# An antibody against a UPF0033 domain protein

The binder covers a surface made of a short loop, the helix that follows it, and part of a neighbouring helix, where nonpolar side chains lie among charged ones. The target is a UPF0033 domain-containing protein from a SAR202 cluster bacterium, and the binder is an antibody Fv. Every structure and binding effect described here comes from computation, not measurement.

Target sequence: MELDVRGEICPYPMMKAVDAMKQLKGSDSVVVITDHAPCLDTIPPQAGRFGYTCEIEESGGAEWTIKLIPNGGVS

Starting binder: VH: EVQLVQSGGGLVKPGGSLRLSCAASGITFSNYGMSWVRQAPGKGLEWVSVIDGGGSTNYADSVKGRFTISRDNSKNTLYLQMNSLRAEDTAVYYCARHEFSESFGLSFKYWGQGTLVTVSS VL: DIQMTQSPSSLSASVGDRVTITCRASQSSIFGLNWYQQKPGKAPKLLIYAASKLQSGVPSRFSGSGSETEFTLTISSLHPDDFATYYCQQFDVLGRATFGQGTKVEIK

Structure prediction before any mutation:
Amino acid sequence: MELDVRGEICPYPMMKAVDAMKQLKGSDSVVVITDHAPCLDTIPPQAGRFGYTCEIEESGGAEWTIKLIPNGGVS
Amino acid sequence: EVQLVQSGGGLVKPGGSLRLSCAASGITFSNYGMSWVRQAPGKGLEWVSVIDGGGSTNYADSVKGRFTISRDNSKNTLYLQMNSLRAEDTAVYYCARHEFSESFGLSFKYWGQGTLVTVSS
Amino acid sequence: DIQMTQSPSSLSASVGDRVTITCRASQSSIFGLNWYQQKPGKAPKLLIYAASKLQSGVPSRFSGSGSETEFTLTISSLHPDDFATYYCQQFDVLGRATFGQGTKVEIK
């Protein structure tokens, strides 16, 4: 599942990422595309609460991809 | 100084329409979530609708399909289009802006002055 | 949907009394809980955000406590200016807000 939240600021990218993890319940990964650097601090702490791990890639041009990957845990 | 100045209320018959406006000064609207919150006479606060910084919208079930929230960032103005009005929609309507804090709190820090909508035959 | 229950719905107290209002939510929120004061004919005023953080300009006699689904607003020593209705409120992850039914504080 891909969430393009470029142009959005805190806390809206984090809220959308949490909503996606809650809806999917570990059935798929969530990929968040952001240009707002504070998302690197707000999104990862939420992943563990929903049974996900988090990987961050810099895409260049002040953009990041935050990958939320199910770790097989339960909610 | 931050101000949310509201307009557009009034008396309307059941089935009628009104458009409420909320104009911000001293603060930008863009990228921030905005809500409408109403209060029927003698009653508590009831959330009506939200639009976030990315343009995503949500509505209370009581107004879904009849009310439309929108904004014009070039005018720094929030709108609520209210159609198919019912007597139960009679209330003071407030606009309010989200405030996100470093403590990771989200709140309604800024409120408009309120505008009365009366739906009566 | 989040449901919010405040108690009591109203109370009468004297100047100088300690006042406690409770709020119970059916679900927790990642943003905690907010408290507002509203006087007749006025817009609500934010008092407490994130369960326990005092909003700038709010007197220190107001405090908030609690976590998850149970929260308390306390006025340590009631002033005449504190005659008002108080509301708790939470956001869900879709940005939908839920308010408690309100607690009317009347001065004896």
């Amino acid at each position: 599942m891909e969430l393009d939240v470029r142009g959005e600021i805190c806390p809206y990218p984090m809220m959308k990422a949490v909503d996606a993890m809650k809806q999917l319940k570990g059935s798929d990964s969530v990929v968040v595309i952001t240009d707002h650097a504070p998302c690197l601090d707000t999104i990862p702490p939420q992943a563990g609460r929903f049974g996900y791990t988090c990987e961050i890639e810099e895409s260049g041009g002040a953009e990041w991809t935050i990958k939320l990957i199910p770790n097989g845990g339960v909610s | 100084e931050v101000q949310l100045v509201q307009s557009g209320g009034g008396l309307v018959k059941p089935g009628g329409s009104l458009r409420l406006s909320c104009a911000a000064s001293g603060i930008t609207f863009s990228n921030y979530g905005m809500s409408w919150v109403r209060q029927a006479p003698g009653k508590g606060l009831e959330w009506v609708s939200v639009i976030d910084g990315g343009g995503s919208t949500n509505y209370a079930d009581s107004v879904k399909g009849r009310f439309t929230i929108s904004r014009d960032n070039s005018k720094n103005t929030l709108y609520l289009q209210m159609n198919s009005l019912r007597a139960e929609d009679t209330a003071v309507y407030y606009c309010a802006r989200h405030e996100f804090s470093e403590s990771f709190g989200l709140s309604f820090k800024y409120w408009g002055q309120g505008t009365l909508v009366t739906v009566s035959s | 949907d989040i449901q919010m229950t405040q108690s009591p719905s109203s109370l009468s107290a004297s100047v100088g009394d300690r006042v406690t209002i409770t709020c119970r939510a059916s679900q927790s929120s990642i943003f905690g809980l907010n408290w507002y004061q509203q006087k007749p004919g006025k817009a609500p005023k934010l008092l407490i955000y994130a369960a326990s953080k005092l909003q700038s300009g709010v007197p220190s006699r107001f405090s908030g406590s609690g976590s998850e689904t149970e929260f308390t607003l306390t006025i340590s020593s009631l002033h005449p200016d504190d005659f008002a209705t108080y509301y708790c409120q939470q956001f869900d992850v879709l940005g939908r807000a839920t308010f408690g039914q309100g607690t009317k504080v009347e001065i004896k």

Heavy-chain residues carry the prefix H:, light-chain residues L:, and target residues none. Numbering is sequential along each chain. Each candidate is built from and compared with the reference, the best design so far.

## Around the Glu8 to Pro11 loop

Will H:Gly54→Leu, at a CDR-H2 glycine that only grazes Glu8 and Lys16, let the binder engage the target more strongly? No, less strongly, the prediction says. The leucine rests against Glu8, but a nonpolar side chain is probably a poor partner for a carboxylate, and the loop may miss glycine's flexibility.

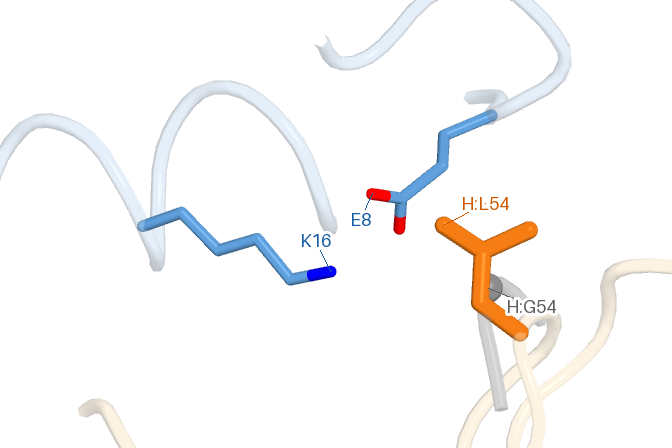
H:Gly54→Leu near Glu8 and Lys16, with the old side chain in gray, the new one in orange and target residues in blue. Here and below, any dashes link polar atoms that lie close in one sampled model; a bond that most other predictions lack is treated as absent in the text.

In CDR-L1, L:Phe31 lies against Pro11, Met14 and Met15. Does L:Phe31→Glu compromise binding? Yes, predicted binding is severely compromised, and no reliable pose emerges. The likely cause is that a charge replaces an aromatic ring on a nonpolar patch.

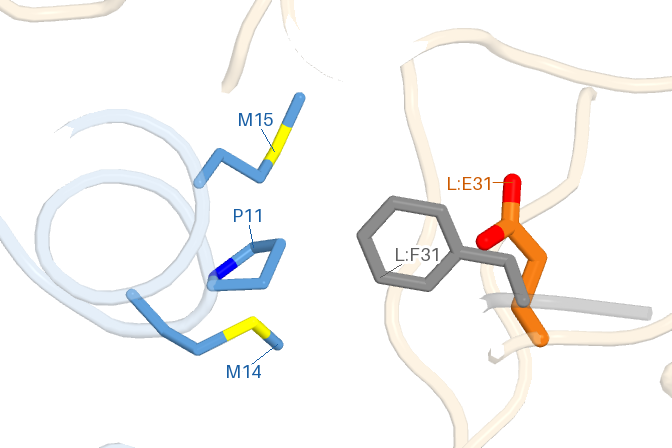
L:Phe31→Glu, overlaid on the reference pose, with Pro11, Met14 and Met15.

What is the expected effect of H:Phe100→Glu, at the CDR-H3 ring that covers Cys10 and Pro11? It is expected to diminish binding greatly. The candidate cannot be placed on the target with confidence. These residues offer a carboxylate no countercharge, so burying one here is probably costly.

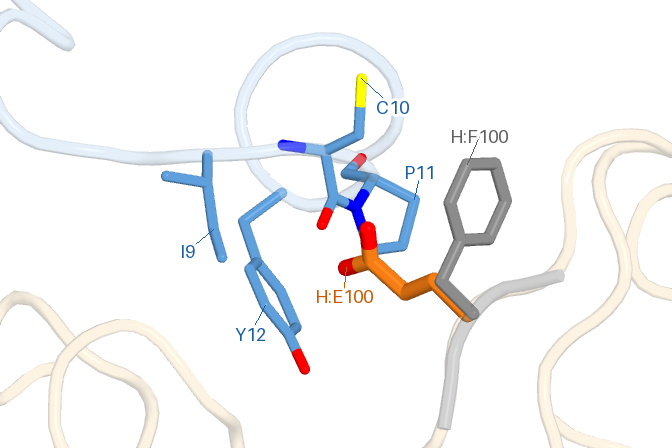
H:Phe100→Glu, overlaid on the reference pose, with Ile9, Cys10, Pro11 and Tyr12.

H:Asn31 in CDR-H1 touches Ile9, and H:Phe104 in CDR-H3 touches Thr42. With H:Asn31→Phe and H:Phe104→Tyr, is it true that the binder no longer binds as well as the reference? True, it is predicted to bind less well. H:Phe31 still meets Ile9, and H:Tyr104 reaches Met14 as well as Thr42. These contacts do not explain the loss, and neither replacement can be singled out.

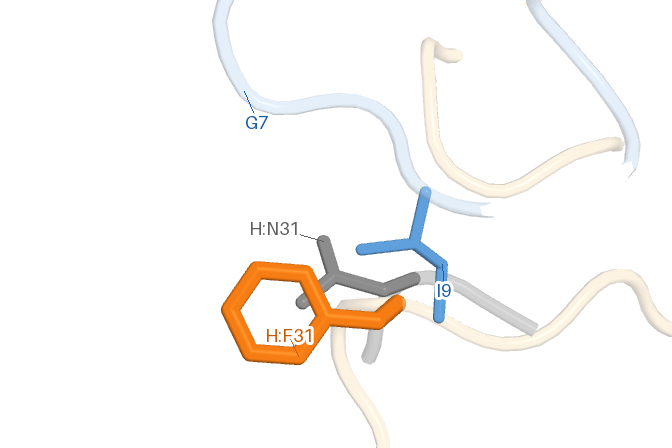
H:Asn31→Phe beside Gly7 and Ile9.

Might L:Phe31→Asn, which puts a neutral amide in place of the ring on Pro11, Met14 and Met15, be expected to bind more poorly? Yes, far poorer binding is expected, with no dependable pose. Since neutral asparagine fares badly just as glutamate does, the problem is probably the loss of a broad nonpolar face, beyond any cost of charge.

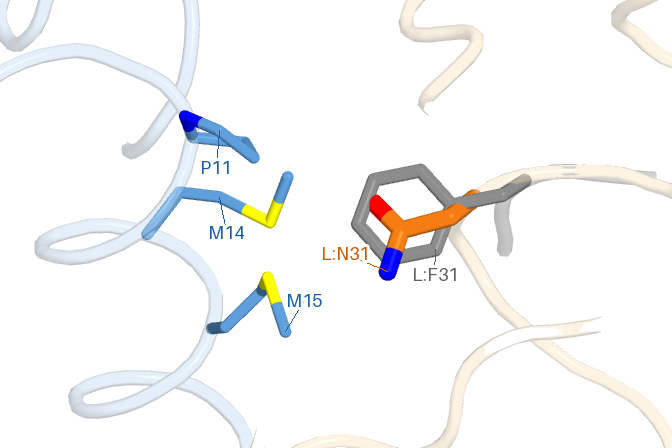
L:Phe31→Asn with Pro11, Met14 and Met15.

## Tyr12, Lys16 and their neighbours

H:Ser56 in CDR-H2 just brushes Lys16, as L:Gly95 in CDR-L3 does Met15. Does combining H:Ser56→Glu with L:Gly95→Ile strengthen, weaken or preserve binding? It weakens it greatly, by this estimate, and the complex has no trustworthy pose. A branched isoleucine might crowd the interface or distort a loop that needs glycine, but the two effects cannot be separated.

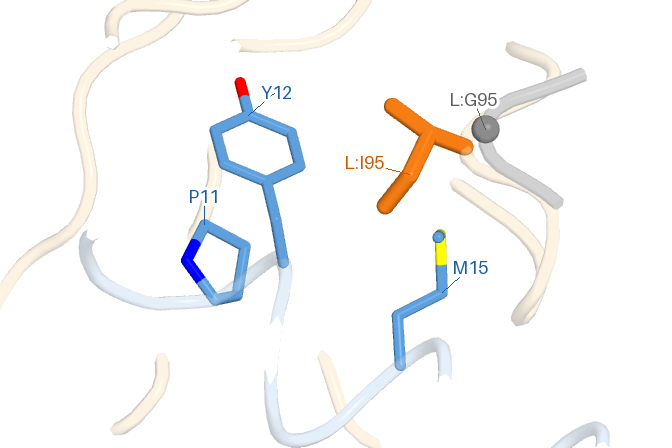
L:Gly95→Ile with Pro11, Tyr12 and Met15.

Will H:Ser56→Asp alone, at that serine on the fringe of Lys16, let the binder engage more strongly? Yes, more strongly in the model. The aspartate forms a salt bridge with Lys16, the likely source of the gain. An acid is evidently acceptable here, which casts suspicion on L:Ile95 in the previous candidate, although glutamate is longer than aspartate. This candidate becomes the reference.

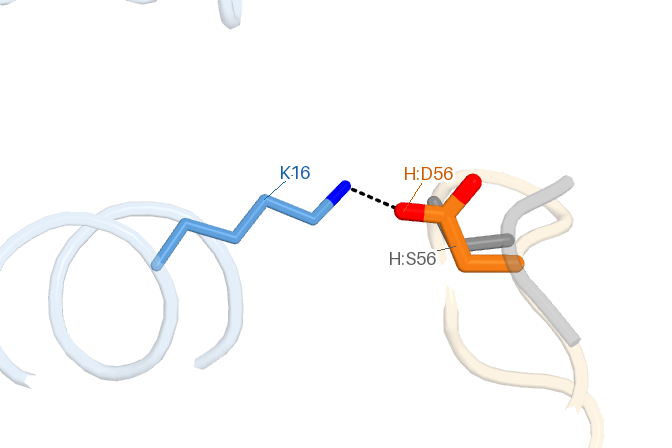
H:Ser56→Asp beside Lys16.

H:Tyr32 in CDR-H1 sits on Ile9, and H:Phe100 on Cys10 and Pro11. Do H:Tyr32→Trp and H:Phe100→Trp together compromise binding? They don't; they are predicted to strengthen it. Both tryptophans keep the old contacts, while H:Trp100 and H:Phe104 each now reach Met14. Larger rings plausibly cover this nonpolar surface more fully, though the credit belongs to the pair. Both are carried forward.

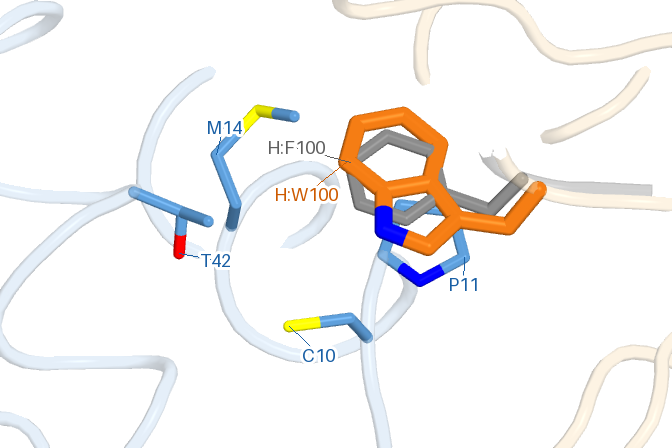
H:Phe100→Trp with Cys10, Pro11, Met14 and Thr42.

H:Asp52 in CDR-H2 rests on Tyr12 and pairs with Lys16, but lies near the like-charged Glu8. L:Val93 in CDR-L3 touches Val18 and Asp19. What should H:Asp52→Leu with L:Val93→Trp do to binding? They are expected to enhance it. H:Leu52 meets Tyr12 and Met15. L:Trp93 spans Val18, Asp19 and Lys22, with a hydrogen bond to Asp19.

The salt bridges to Lys16 from H:Asp52 and H:Asp56 both disappear, as does the contact of H:Leu106 with Met15. Relief of repulsion and better packing may outweigh these losses, but neither replacement is tested alone. Both enter the reference.

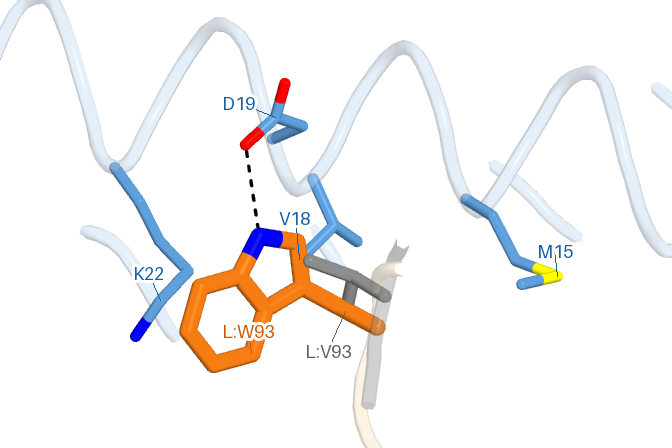
L:Val93→Trp with Met15, Val18, Asp19 and Lys22.

H:Trp100 covers Cys10 and Pro11, and L:Leu94 in CDR-L3 leans on Asp19. With H:Trp100→Tyr and L:Leu94→Phe, is it true that the binder falls short of the reference? True, its computed binding is weaker. H:Tyr100 keeps both contacts and L:Phe94 touches Asp19 and Lys22, but L:Trp93 loses those two residues and its hydrogen bond. The phenylalanine may displace its neighbour, and the smaller ring at H:100 could also contribute.

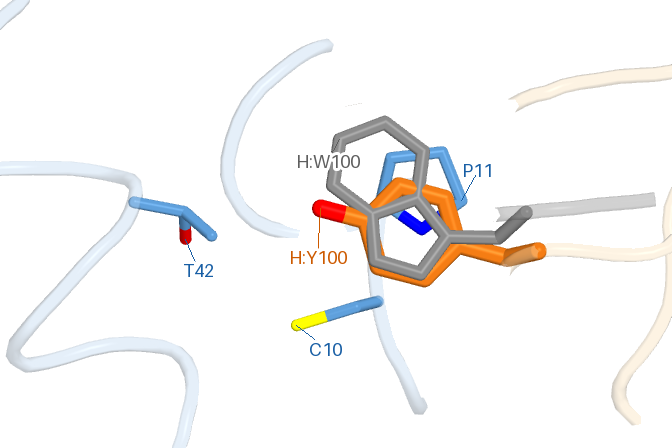
H:Trp100→Tyr with Cys10, Pro11 and Thr42.

## The helical face around Met14

Might L:Ile30→Ser, at a CDR-L1 residue nestled against Met14, be expected to bind more poorly? Yes, poorer binding is expected. The serine hydrogen-bonds to Arg49 but leaves Met14, while L:Trp93 shifts toward Met14 and Met15 and loses Asp19. The new polar contact apparently does not repay the lost packing and the rearrangement.

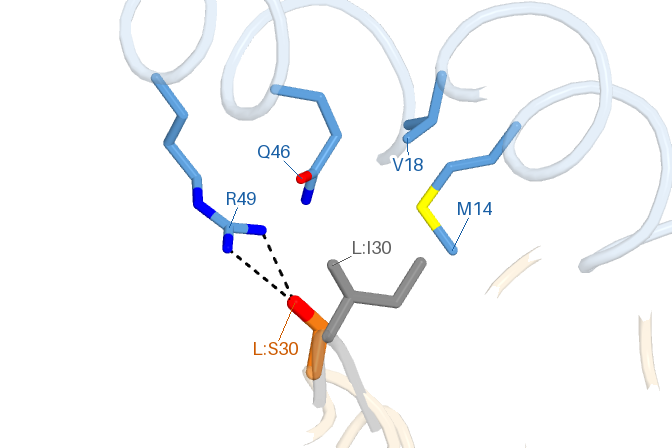
L:Ile30→Ser with Met14, Val18, Gln46 and Arg49.

Does L:Ile30→Leu, at the same contact with Met14, strengthen, weaken or preserve binding? It preserves it, by this estimate. The leucine touches Met14 and Val18. Taken with the serine result, this suggests that nonpolar bulk matters more here than exact branching. The reference keeps its isoleucine.

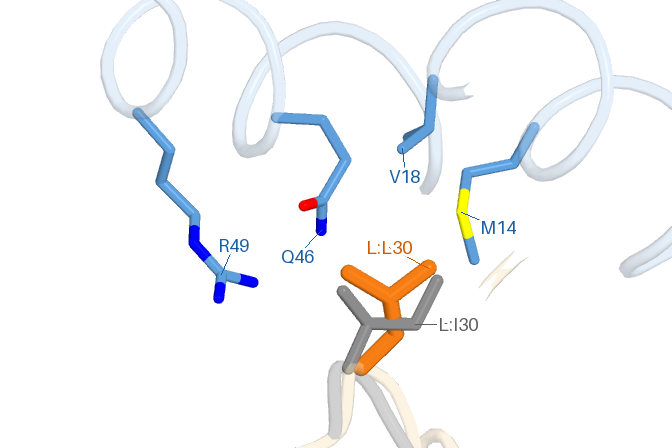
L:Ile30→Leu with Met14, Val18, Gln46 and Arg49.

H:Asn31 touches Ile9, and L:Asp92 in CDR-L3 has only a glancing contact with Met15. Will H:Asn31→Ala with L:Asp92→Asn let the binder engage more strongly? No, less strongly, as modelled. The alanine still meets Ile9, and L:Asn92 makes no lasting target contact. Such small contact changes leave the cause unclear.

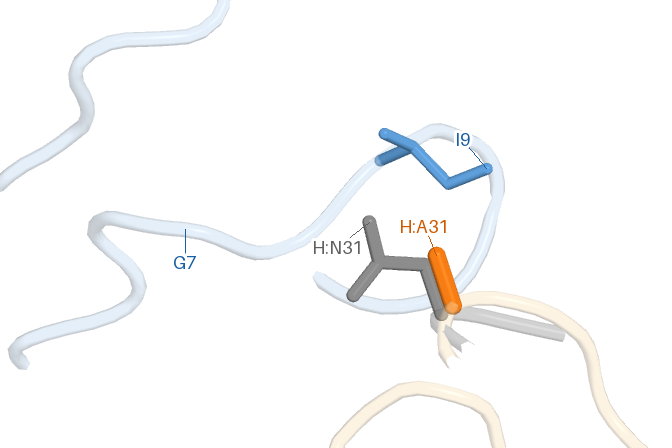
H:Asn31→Ala beside Gly7 and Ile9.

Does L:Phe31→Tyr, which adds a hydroxyl to the ring on Pro11, Met14 and Met15, compromise binding? Yes, predicted binding is compromised. The tyrosine holds both methionines but loses Pro11. Keeping a ring probably explains why the setback is milder than with glutamate or asparagine, yet even one hydroxyl seems to fit this patch poorly.

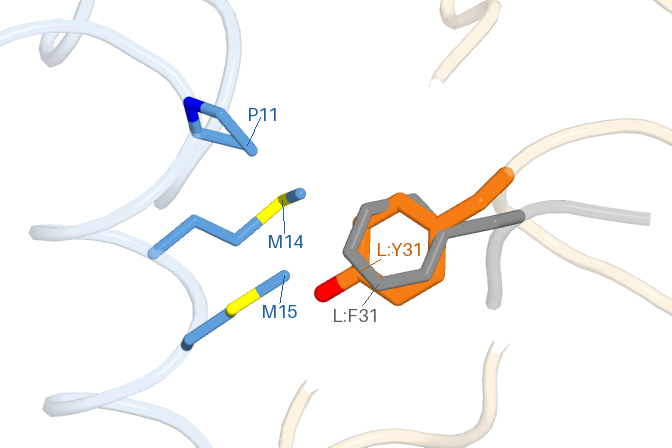
L:Phe31→Tyr with Pro11, Met14 and Met15.

## The margins of the interface

H:Gly54 skims Glu8 and Lys16, and L:Asp92 skims Met15. What is the expected effect of H:Gly54→Lys with L:Asp92→Tyr? They are expected to diminish binding. The lysine lies against Glu8 and hydrogen-bonds to the backbone of Asp4, while the tyrosine finds no steady partner.

Elsewhere, H:Asp56 regains its salt bridge with Lys16, L:Ile30 reaches Val18, and L:Leu94 gains a backbone hydrogen bond to Asp19. However, H:Leu52 loses Met15, and L:Trp93 loses Val18 and its hydrogen bond to Asp19. Those losses may outweigh the gains, and either replacement could be responsible.

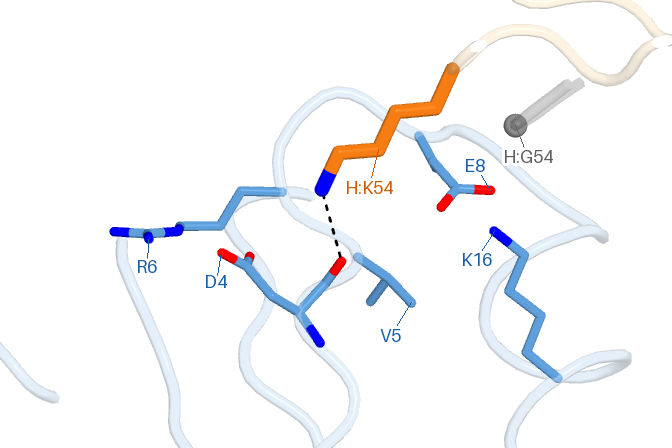
H:Gly54→Lys with Asp4, Arg6, Glu8 and Lys16.

L:Gly32 in CDR-L1 has no steady contact with the target. With L:Gly32→Lys, is it true that the binder no longer matches the reference? False; it is predicted to bind better. The lysine makes no steady contact either, but L:Ser28 and the backbone of L:Ser29 now hydrogen-bond to Arg49, and H:Phe104 reaches Pro45. The effect looks indirect, perhaps through a change in the shape or stiffness of CDR-L1. The replacement is kept.

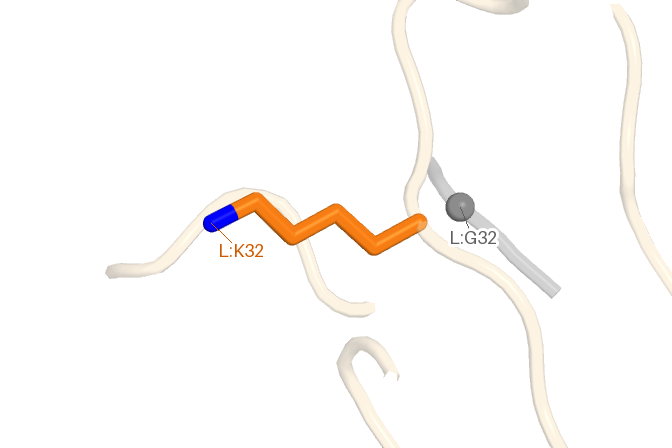
L:Gly32→Lys, with no target residue close enough to be drawn.

Might L:Leu94→Glu, at the leucine that rests on Asp19, be expected to bind more poorly? Yes, poorer binding is expected. The glutamate brings a negative charge close to Asp19, so repulsion probably takes the place of a packing contact. The leucine stays.

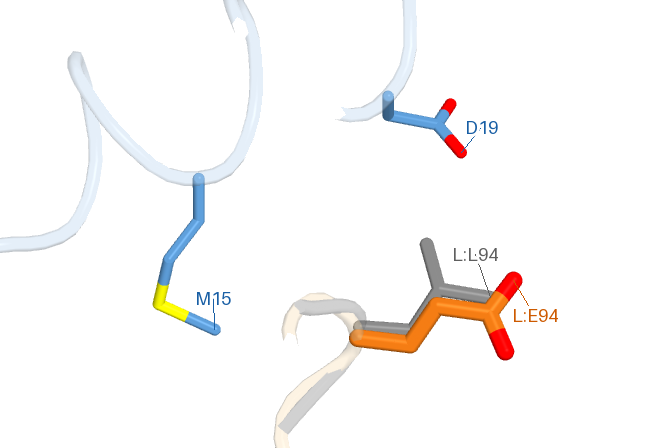
L:Leu94→Glu with Met15 and Asp19.

## What this target wants

The best design overall carries H:Tyr32→Trp, H:Asp52→Leu, H:Ser56→Asp, H:Phe100→Trp, L:Gly32→Lys and L:Val93→Trp. Its predicted binding is far better than that of the starting design, and its interface is modelled with confidence.

Final binder: VH: EVQLVQSGGGLVKPGGSLRLSCAASGITFSNWGMSWVRQAPGKGLEWVSVILGGGDTNYADSVKGRFTISRDNSKNTLYLQMNSLRAEDTAVYYCARHEWSESFGLSFKYWGQGTLVTVSS VL: DIQMTQSPSSLSASVGDRVTITCRASQSSIFKLNWYQQKPGKAPKLLIYAASKLQSGVPSRFSGSGSETEFTLTISSLHPDDFATYYCQQFDWLGRATFGQGTKVEIK

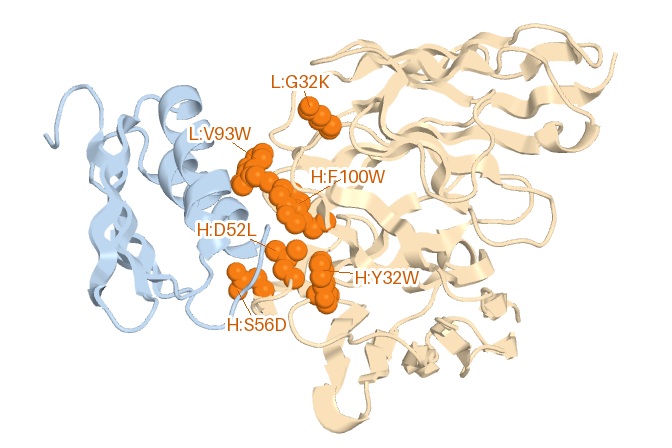
The whole final complex, with the target in pale blue, the binder in pale orange and side chains that differ from the start as orange spheres.

The predictions favor large hydrophobic side chains over Ile9, Cys10, Pro11, Met14 and Met15. Phenylalanine at L:31 outperforms every alternative tried, and tryptophans at H:32 and H:100 do well as a pair. H:Phe104 and H:Leu106 complete this cover. L:30 suits isoleucine or leucine, and in the final model the isoleucine sits among Met14, Val18, Gln46, Arg49 and Phe50.

Around this core, Tyr12 is held by hydrogen bonds from H:His98 and the H:Gly33 backbone, and by packing from H:Leu52. That leucine is favored together with L:Trp93, which covers Val18, Asp19 and Lys22. Lysine at L:32 appears to help CDR-L1 reach Arg49. Aspartate at H:56 helps when introduced, although its salt bridge is absent from the final model.

The predictions disfavor polar replacements at L:31, serine at L:30, and acids facing Pro11 or Asp19. They also give no support to enlarging H:Gly54 or L:Gly95, though the latter is changed only as part of a pair. Across these candidates, an added contact is no assurance of better predicted binding, especially when it unsettles the packing already in place.